The binder covered a mixed surface on a DUF695 domain-containing protein from Pseudoxanthomonas, made up of several β-strands and the helices and loops around them. It was a 69-residue minibinder, altered by successive substitutions, and each mutant was compared with the incumbent, the best design up to that point. All structures and binding effects were computed and would need to be confirmed by experiment.

Target sequence: MTMLKSMLLAALLAVSPIAEQDQRTWAIAVAKHQALDRSVVYRYVQKFEPGFDKRAFPTRIDILWDYDSSFGMPSDDERDRMDVAENTFVPGVERDGSAALVYVETAEGRRQWSSYVRSEDEFMRRLNDALSSSEALPIHVESMSDPDWALHAEFLDGLKPQEQEESSK

Starting binder sequence: ELKIRVFAFKPKSGKTDDDYEPIFEITPENLGNDEAQALEAIIKDFAEEYPESDDIDELIEKVKAAFKK

Modelled complex:
């Protein structure tokens, strides 16, 4: 167990020029609508590297991409465009520890990227710089104060079992 | 190692805000974002077929098979 985990982390660090980005542990969760034929897929940071200080990142910025869909999920082509965009802007906004992408939600004709950032103005400057040579993207950007990381904490709490067999928080 | 955990929870009667219920979580230790993107794409394809399959074990096995390549 420990050796395999160490091997995976070492391989990620060997490929990435920014070691801190490779040291976050991501996870996937899926939820399903009880009445409608729809699902939501979450990709999120489950564990941060030791020493990461959430208090240094008091602002949450949401980037929202709207797409047409019959079932709430994007087409393969639209997903590819989203992945290219993410792979373009995330390194730019995260460079030097300026921001941390922590949450990606895909459902109901929308993908949301949520990042916690040190400074809204710096994030927007880096985002605009990263996307300056890209085609226009169908995104909207929203910013809000979230010093307690409520979005991320409430999401993680919502994934815990709520049955009588003890919620392990 | 890829750990897959199925959430067991009691559905709540409720409004649209409470209408989504977690069904499983995939928490491989030390998963990087690029690996998570790949897994997300696999799950998206299966989630589009989810109305035609109620078998969570089948979903999990398809995800494992696709992820291992």
């Amino acid at each position: 167990m420990t050796m395999l985990k160490s091997m995976l982390l070492a391989a990620l660090l060997a490929v990435s020029p920014i070691a801190e980005q490779d040291q976050r542990t991501w996870a996937i969760a899926v939820a399903k609508h009880q009445a409608l034929d729809r699902s939501v897929v979450y990709r999120y940071v489950q564990k941060f590297e030791p020493g990461f200080d959430k208090r240094a990142f008091p602002t949450r910025i949401d980037i929202l991409w709207d797409y047409d869909s019959s079932f709430g999920m994007p087409s393969d082509d639209e997903r590819d465009r989203m992945d290219v965009a993410e792979n373009t802007f995330v390194p730019g906004v995260e460079r030097d520890g300026s921001a941390a992408l922590v949450y990606v939600e895909t459902a109901e004709g929308r993908r949301q990227w949520s990042s916690y950032v040190r400074s809204e103005d710096e994030f927007m400057r880096r985002l605009n710089d990263a996307l300056s040579s890209s085609e226009a993207l169908p995104i909207h950007v929203e910013s809000m104060s979230d010093p307690d990381w409520a979005l991320h904490a409430e999401f993680l709490d919502g994934l815990k079992p709520q049955e009588q067999e003890e919620s392990s928080k | 190692e890829l750990k897959i955990r199925v959430f067991a929870f009691k559905p709540k009667s409720g409004k649209t805000d409470d209408d989504y219920e977690p069904i499983f979580e995939i928490t491989p230790e030390n998963l990087g974002n690029d690996e998570a993107q790949a897994l997300e794409a696999i799950i998206k394809d299966f989630a589009e077929e989810y109305p035609e399959s109620d078998d969570i074990d089948e979903l999990i096995e398809k995800v494992k098979a696709a992820f291992k390549k």

Our model suggested that K44V/A47V, in the binder's first helix, greatly enhanced recognition of the target. The starting design had no reliably placed binding mode, whereas V44 now sat against target V41, M73, P74 and R79, and V47 against M73. Compact hydrophobic side chains probably suited this largely nonpolar patch, and removing a lysine may have avoided repulsion from target R79. The two effects could not be separated, and the pair formed the new incumbent.

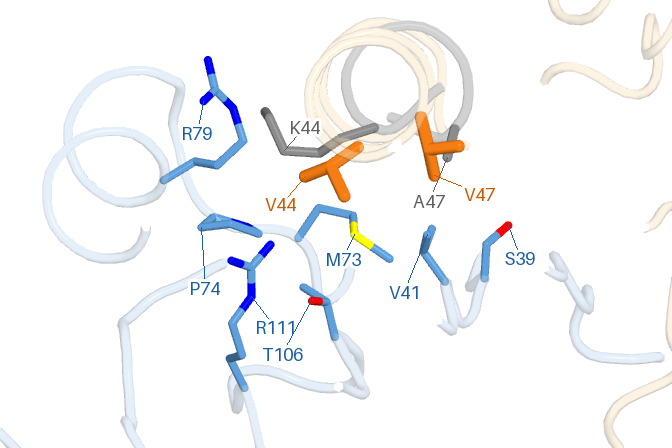
K44V/A47V near target V41, M73, P74 and R79, with old side chains in gray, new ones in orange and target residues in blue. These views use one predicted model apiece and draw its polar contacts as dashes; a bond that most other predictions lack is treated as absent in the text.

In silico, the affinity of I23Y/N33P was on par with the incumbent's. In the binder's second strand, Y23 kept the backbone hydrogen bond to target V30, and its packing moved from target A31 and K32 to V30 and K32. In the first helix, P33 still touched target W26 but lacked the asparagine's hydrogen bonds to R43 and E86, which therefore seemed dispensable. Neither substitution was kept.

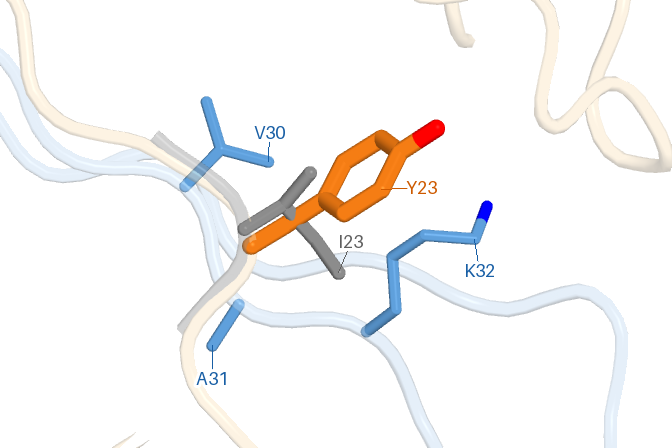
I23Y beside target V30, A31 and K32.

The sequence containing E48K/P51G was predicted to bind far more loosely. The helical lysine replaced a like-charge approach to target D76 with a salt bridge, a seemingly favorable exchange. In the following loop, however, glycine lost the proline's contact with target F71 and its backbone hydrogen bond to K32. Lost packing and a more flexible loop may have outweighed the new charge pair.

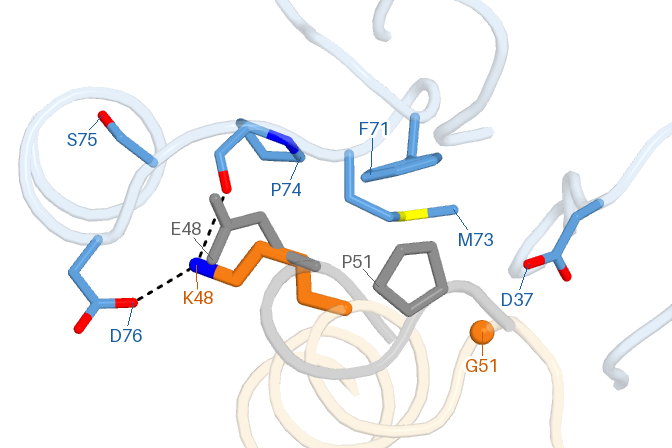
E48K/P51G near target F71, M73, P74 and D76.

With T16L/N33P/E52A, the modelled interaction was essentially undisturbed. L16 gave a previously unengaged loop position a contact with target Y42, P33 again forfeited the bonds to target R43 and E86, and loop position 52 remained marginal. A small gain and loss may have cancelled, and the incumbent stood.

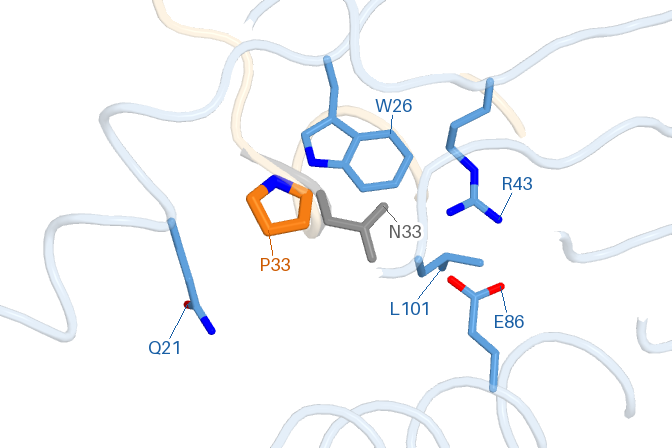
N33P near target W26, R43 and E86.

The model indicated that E40D/P51G hindered recognition. The shorter helical aspartate preserved salt bridges with target R43 and R111 and no longer crowded D83, but the binder shifted, and its N33 lost a hydrogen bond to target R43. G51 again gave up target F71 and the bond to K32, so either substitution could have been responsible.

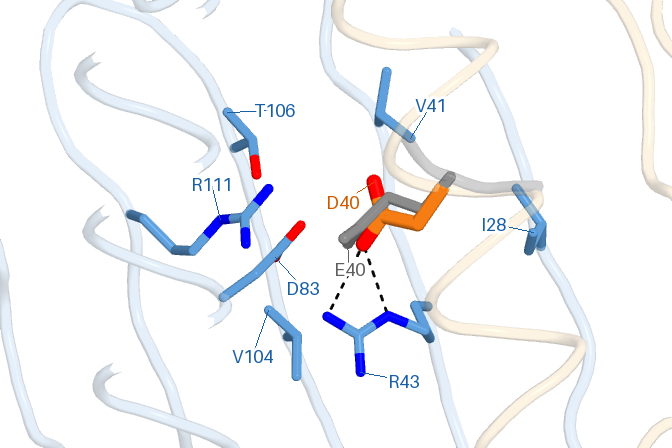
E40D near target R43, D83 and R111.

Computed affinity declined for Y20H/E29R. Y20, in the second strand, had lain against target A31, K32, H33, R38, S39 and V40 and hydrogen-bonded to E108. The smaller histidine retained only target H33 and V40, suggesting that it underfilled the site. Loop residue 29 also lost its backbone hydrogen bond to target T25.

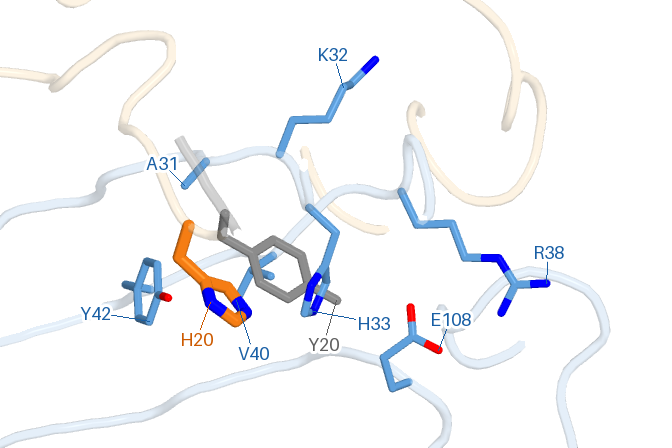
Y20H among target A31, H33, V40 and E108.

The Y20R/L31I mutant was also expected to bind more loosely. R20 formed salt bridges with target E105 and E108 and a hydrogen bond to Y42, but lost most of the tyrosine's packing, and the binder moved. In the loop, I31 kept its backbone pairing with target W26 without the leucine's side-chain contact. The new charge pairs apparently did not repay these losses.

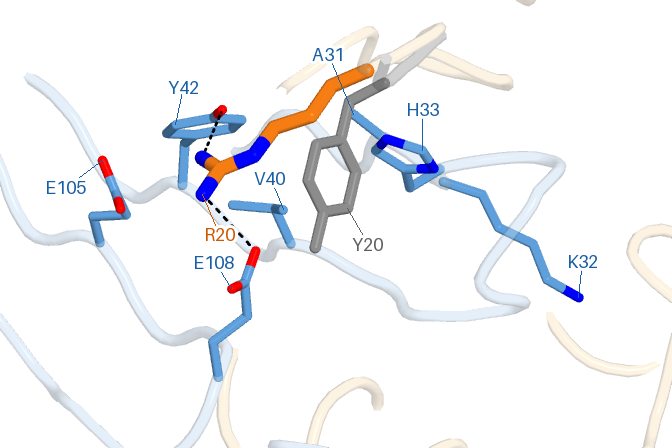
Y20R near target Y42, E105 and E108.

F24H/E25Y/L39M left the predicted interaction about as strong as before. In the second strand, H24 kept the backbone bond but not the packing with target V30, and Y25 lost the glutamate's hydrogen bonds to target Y44 and Q46. Helical M39 made fuller contact with target I28, perhaps compensating as the binder repositioned. None was retained.

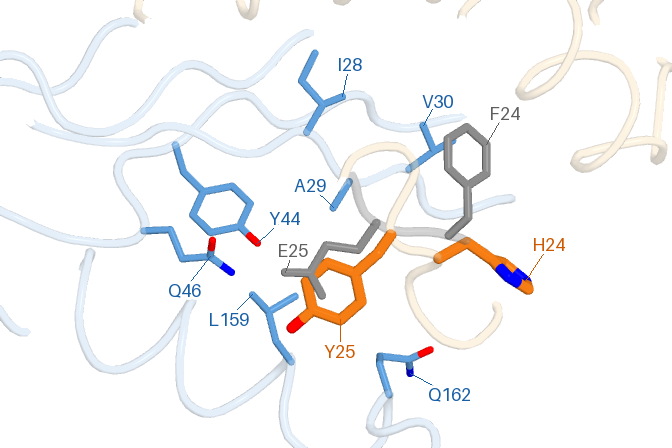
F24H/E25Y near target I28, V30, Y44 and Q46.

According to the model, I26V/E48A/P51G impaired recognition. The shorter V26 kept its strand pairing with target I28 but lost side-chain contact with it. A48 avoided target D76 at the cost of touching S75, and G51 again let go of F71 and K32. With all three side chains trimmed, reduced packing was a plausible cause.

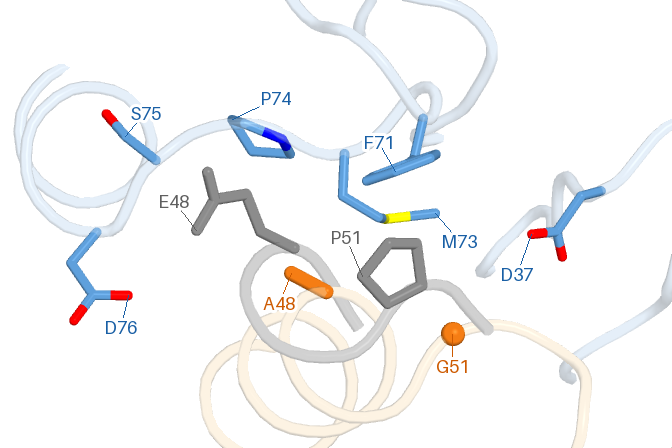
E48A/P51G near target F71, M73, S75 and D76.

In silico, Y20I/I26N fell below the incumbent in affinity. Of the tyrosine's partners, I20 reached only target H33, while N26 lost both packing and backbone pairing with target I28. The binder shifted and its F24 lost the backbone bond to target V30, suggesting that the paired strands had loosened.

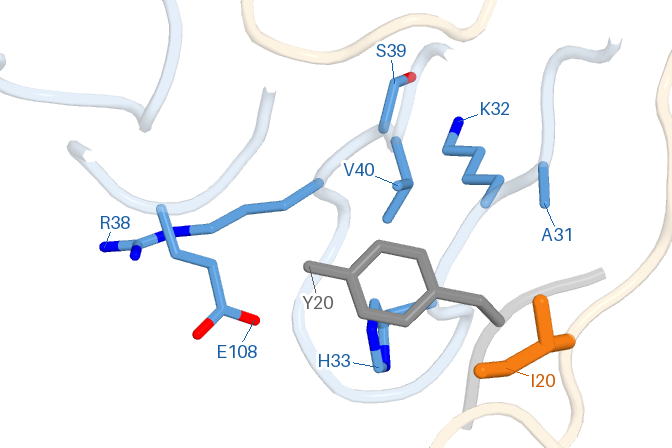
Y20I among target A31, H33, V40 and E108.

The sequence carrying D19N/P51G bound far more loosely in the prediction. Loop residue N19 preserved the backbone bond to target Q34 but no longer rested on H33. G51 kept its bond to target K32 this time, yet still lost F71, hinting that the proline ring mattered beyond that bond. These modest changes did not fully explain so large a decline.

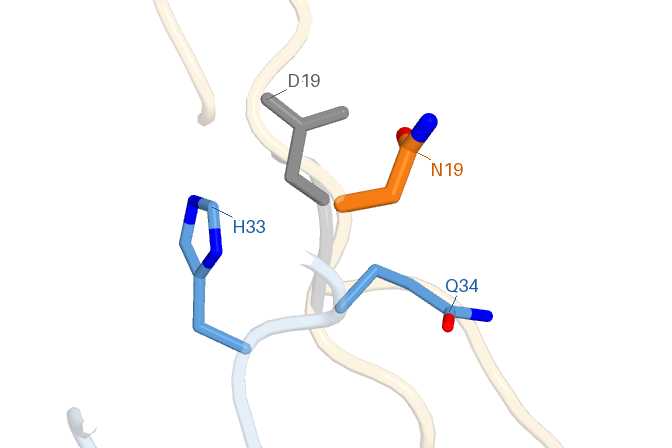
D19N beside target H33 and Q34.

Owing to T16L/D17R/E21D, the computed interaction was reinforced. Two loop positions without stable contacts became engaged: L16 met target F155, G158 and L159, and R17 touched target V40 and formed salt bridges with E105 and E108. In the strand, D21 kept its backbone pairing with target K32 and added a hydrogen bond to Q34. T16L had brought no net gain in its earlier combination, so credit could not be assigned singly, but reaching the acidic pair while retaining binder Y20 probably helped. This mutant became the incumbent.

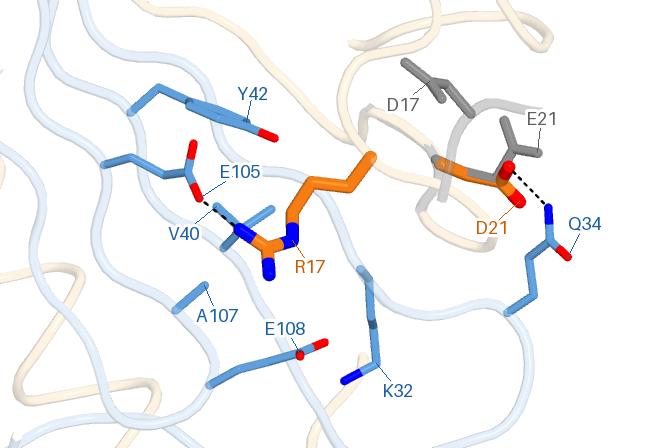
D17R/E21D near target K32, Q34, E105 and E108.

Our model suggested that P28R/E40K hindered recognition. Loop position 28 only grazed target T25 and W26 with either residue. K40 gained a salt bridge to target D83, but now confronted R43 and R111, the glutamate's former partners, with a like charge. This reversal was the likelier cause.

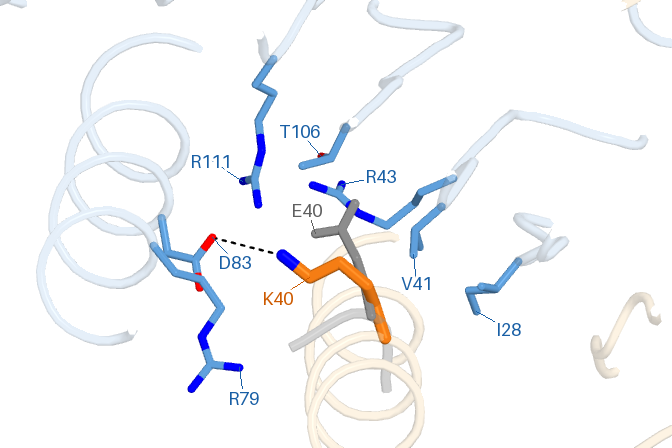
E40K near target R43, D83 and R111.

Predicted affinity dropped steeply for P11E/E48K/P51G. Loop residue 11 lost its faint contacts with target G158, K160 and Q162. As before, K48 paired with target D76 while G51 lost F71 and K32, so the salt bridge again failed to rescue a glycine-containing mutant.

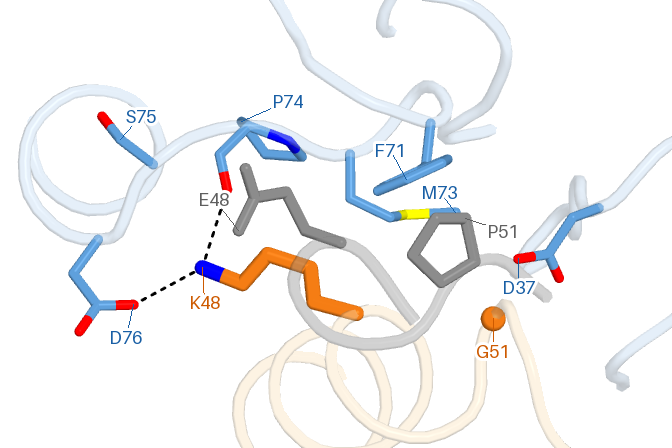
E48K/P51G near target F71, S75 and D76.

The sequence containing P11E/F67Y was predicted to bind more tightly. E11 merely brushed target Q162, and position 67, in the second helix, had no lasting target contact before or after. The contacts did not explain the gain, although it made P11E an unlikely cause of the preceding decline. Both substitutions entered the incumbent.

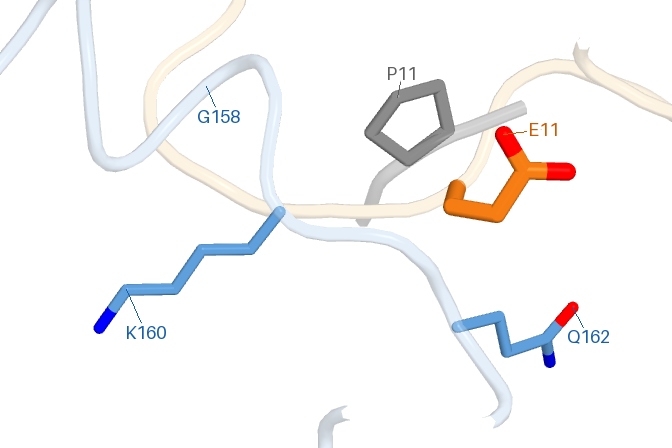
P11E near target G158, K160 and Q162.

With I23Y/P51G, the modelled interaction was severely undermined. Y23 kept the isoleucine's contacts and added packing against target V30, whereas G51 once more lost F71. Because I23Y had been tolerated in an earlier background, the glycine was the stronger suspect.

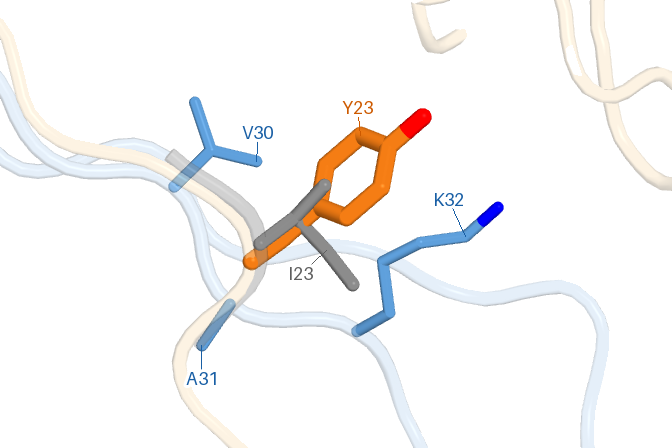
I23Y against target V30, A31 and K32.

The model indicated that I23F/N33L/A41E greatly hindered recognition. F23 made the same contacts as the tyrosine had, and L33 lost the hydrogen bonds to target R43 and E86, a loss previously tolerated with proline. Helical E41 formed a salt bridge with target R79 but came close to acidic D83. The binder shifted and lost packing on target I28 and V30, possibly because the larger side chains disturbed the fit.

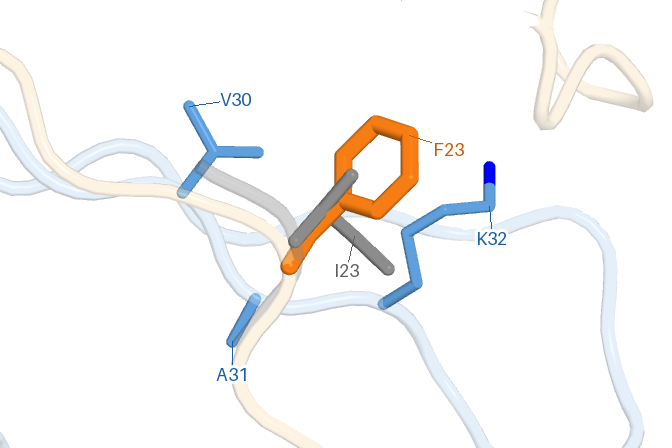
I23F against target V30, A31 and K32.

In silico, the affinity of L31F/Q37N/D54G fell far below the incumbent's. F31 kept only its backbone pairing with target W26. The shorter helical N37 still touched target R43 but lost D83 and the hydrogen bond to N87, while loop residue G54 shed a marginal contact with target K32. Poorer fit at binder position 31 or shorter reach at 37 may have been responsible.

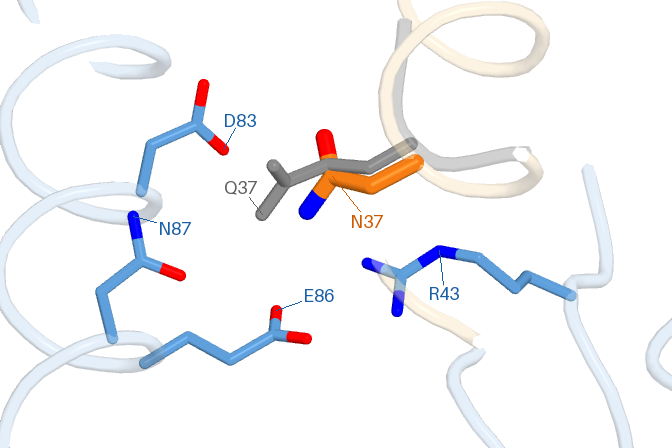
Q37N near target R43, D83 and N87.

The P22L/V47F sequence was expected to bind about as tightly as the incumbent. L22, in the second strand, gained firmer contact with target L159, and F47 exchanged target M73 for V30 while keeping S39. The added bulk seemed to redistribute packing without net benefit, and neither substitution was kept.

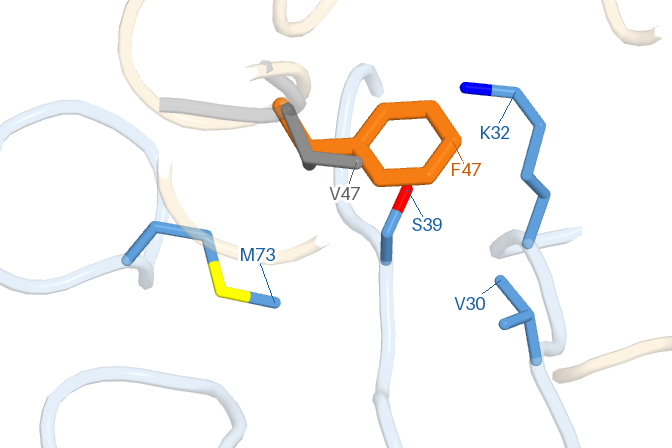
V47F near target V30, S39 and M73.

The best design overall thus carried P11E/T16L/D17R/E21D/K44V/A47V/F67Y. It had a confidently modelled interface and was predicted to bind far better than the start.

Final binder sequence: ELKIRVFAFKEKSGKLRDDYDPIFEITPENLGNDEAQALEAIIVDFVEEYPESDDIDELIEKVKAAYKK

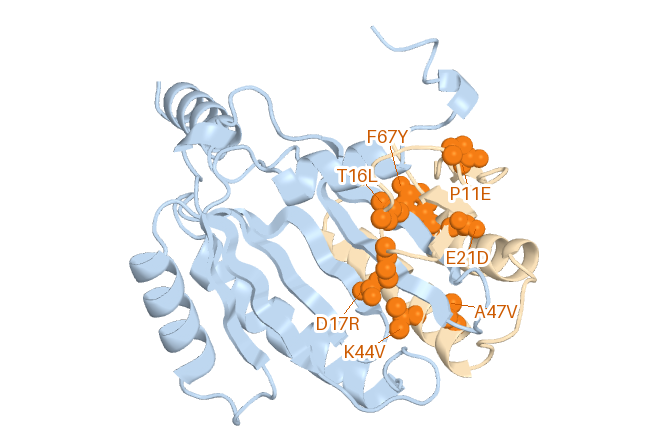
The final complex, with the target in pale blue, the binder in pale orange and side chains that differ from the start as orange spheres.

The predictions favored a binder that paired its backbone with the target strand from W26 to Q34 and laid a helix alongside, with hydrophobic residues at binder positions 44 and 47 covering the patch around target V41 and M73. They favored tyrosine at binder position 20, an acid at 40 facing target R43 and R111, and proline at 51 against target F71. More tentatively, they supported L16 against target F155 and L159, R17 near target E105, I26 on target I28, L31 on target W26 and Q37 reaching target N87. Although no substitution was tested alone, the changes to avoid appeared to be glycine at binder position 51, replacement of Y20, a positive charge at 40, and salt bridges gained at the expense of existing packing.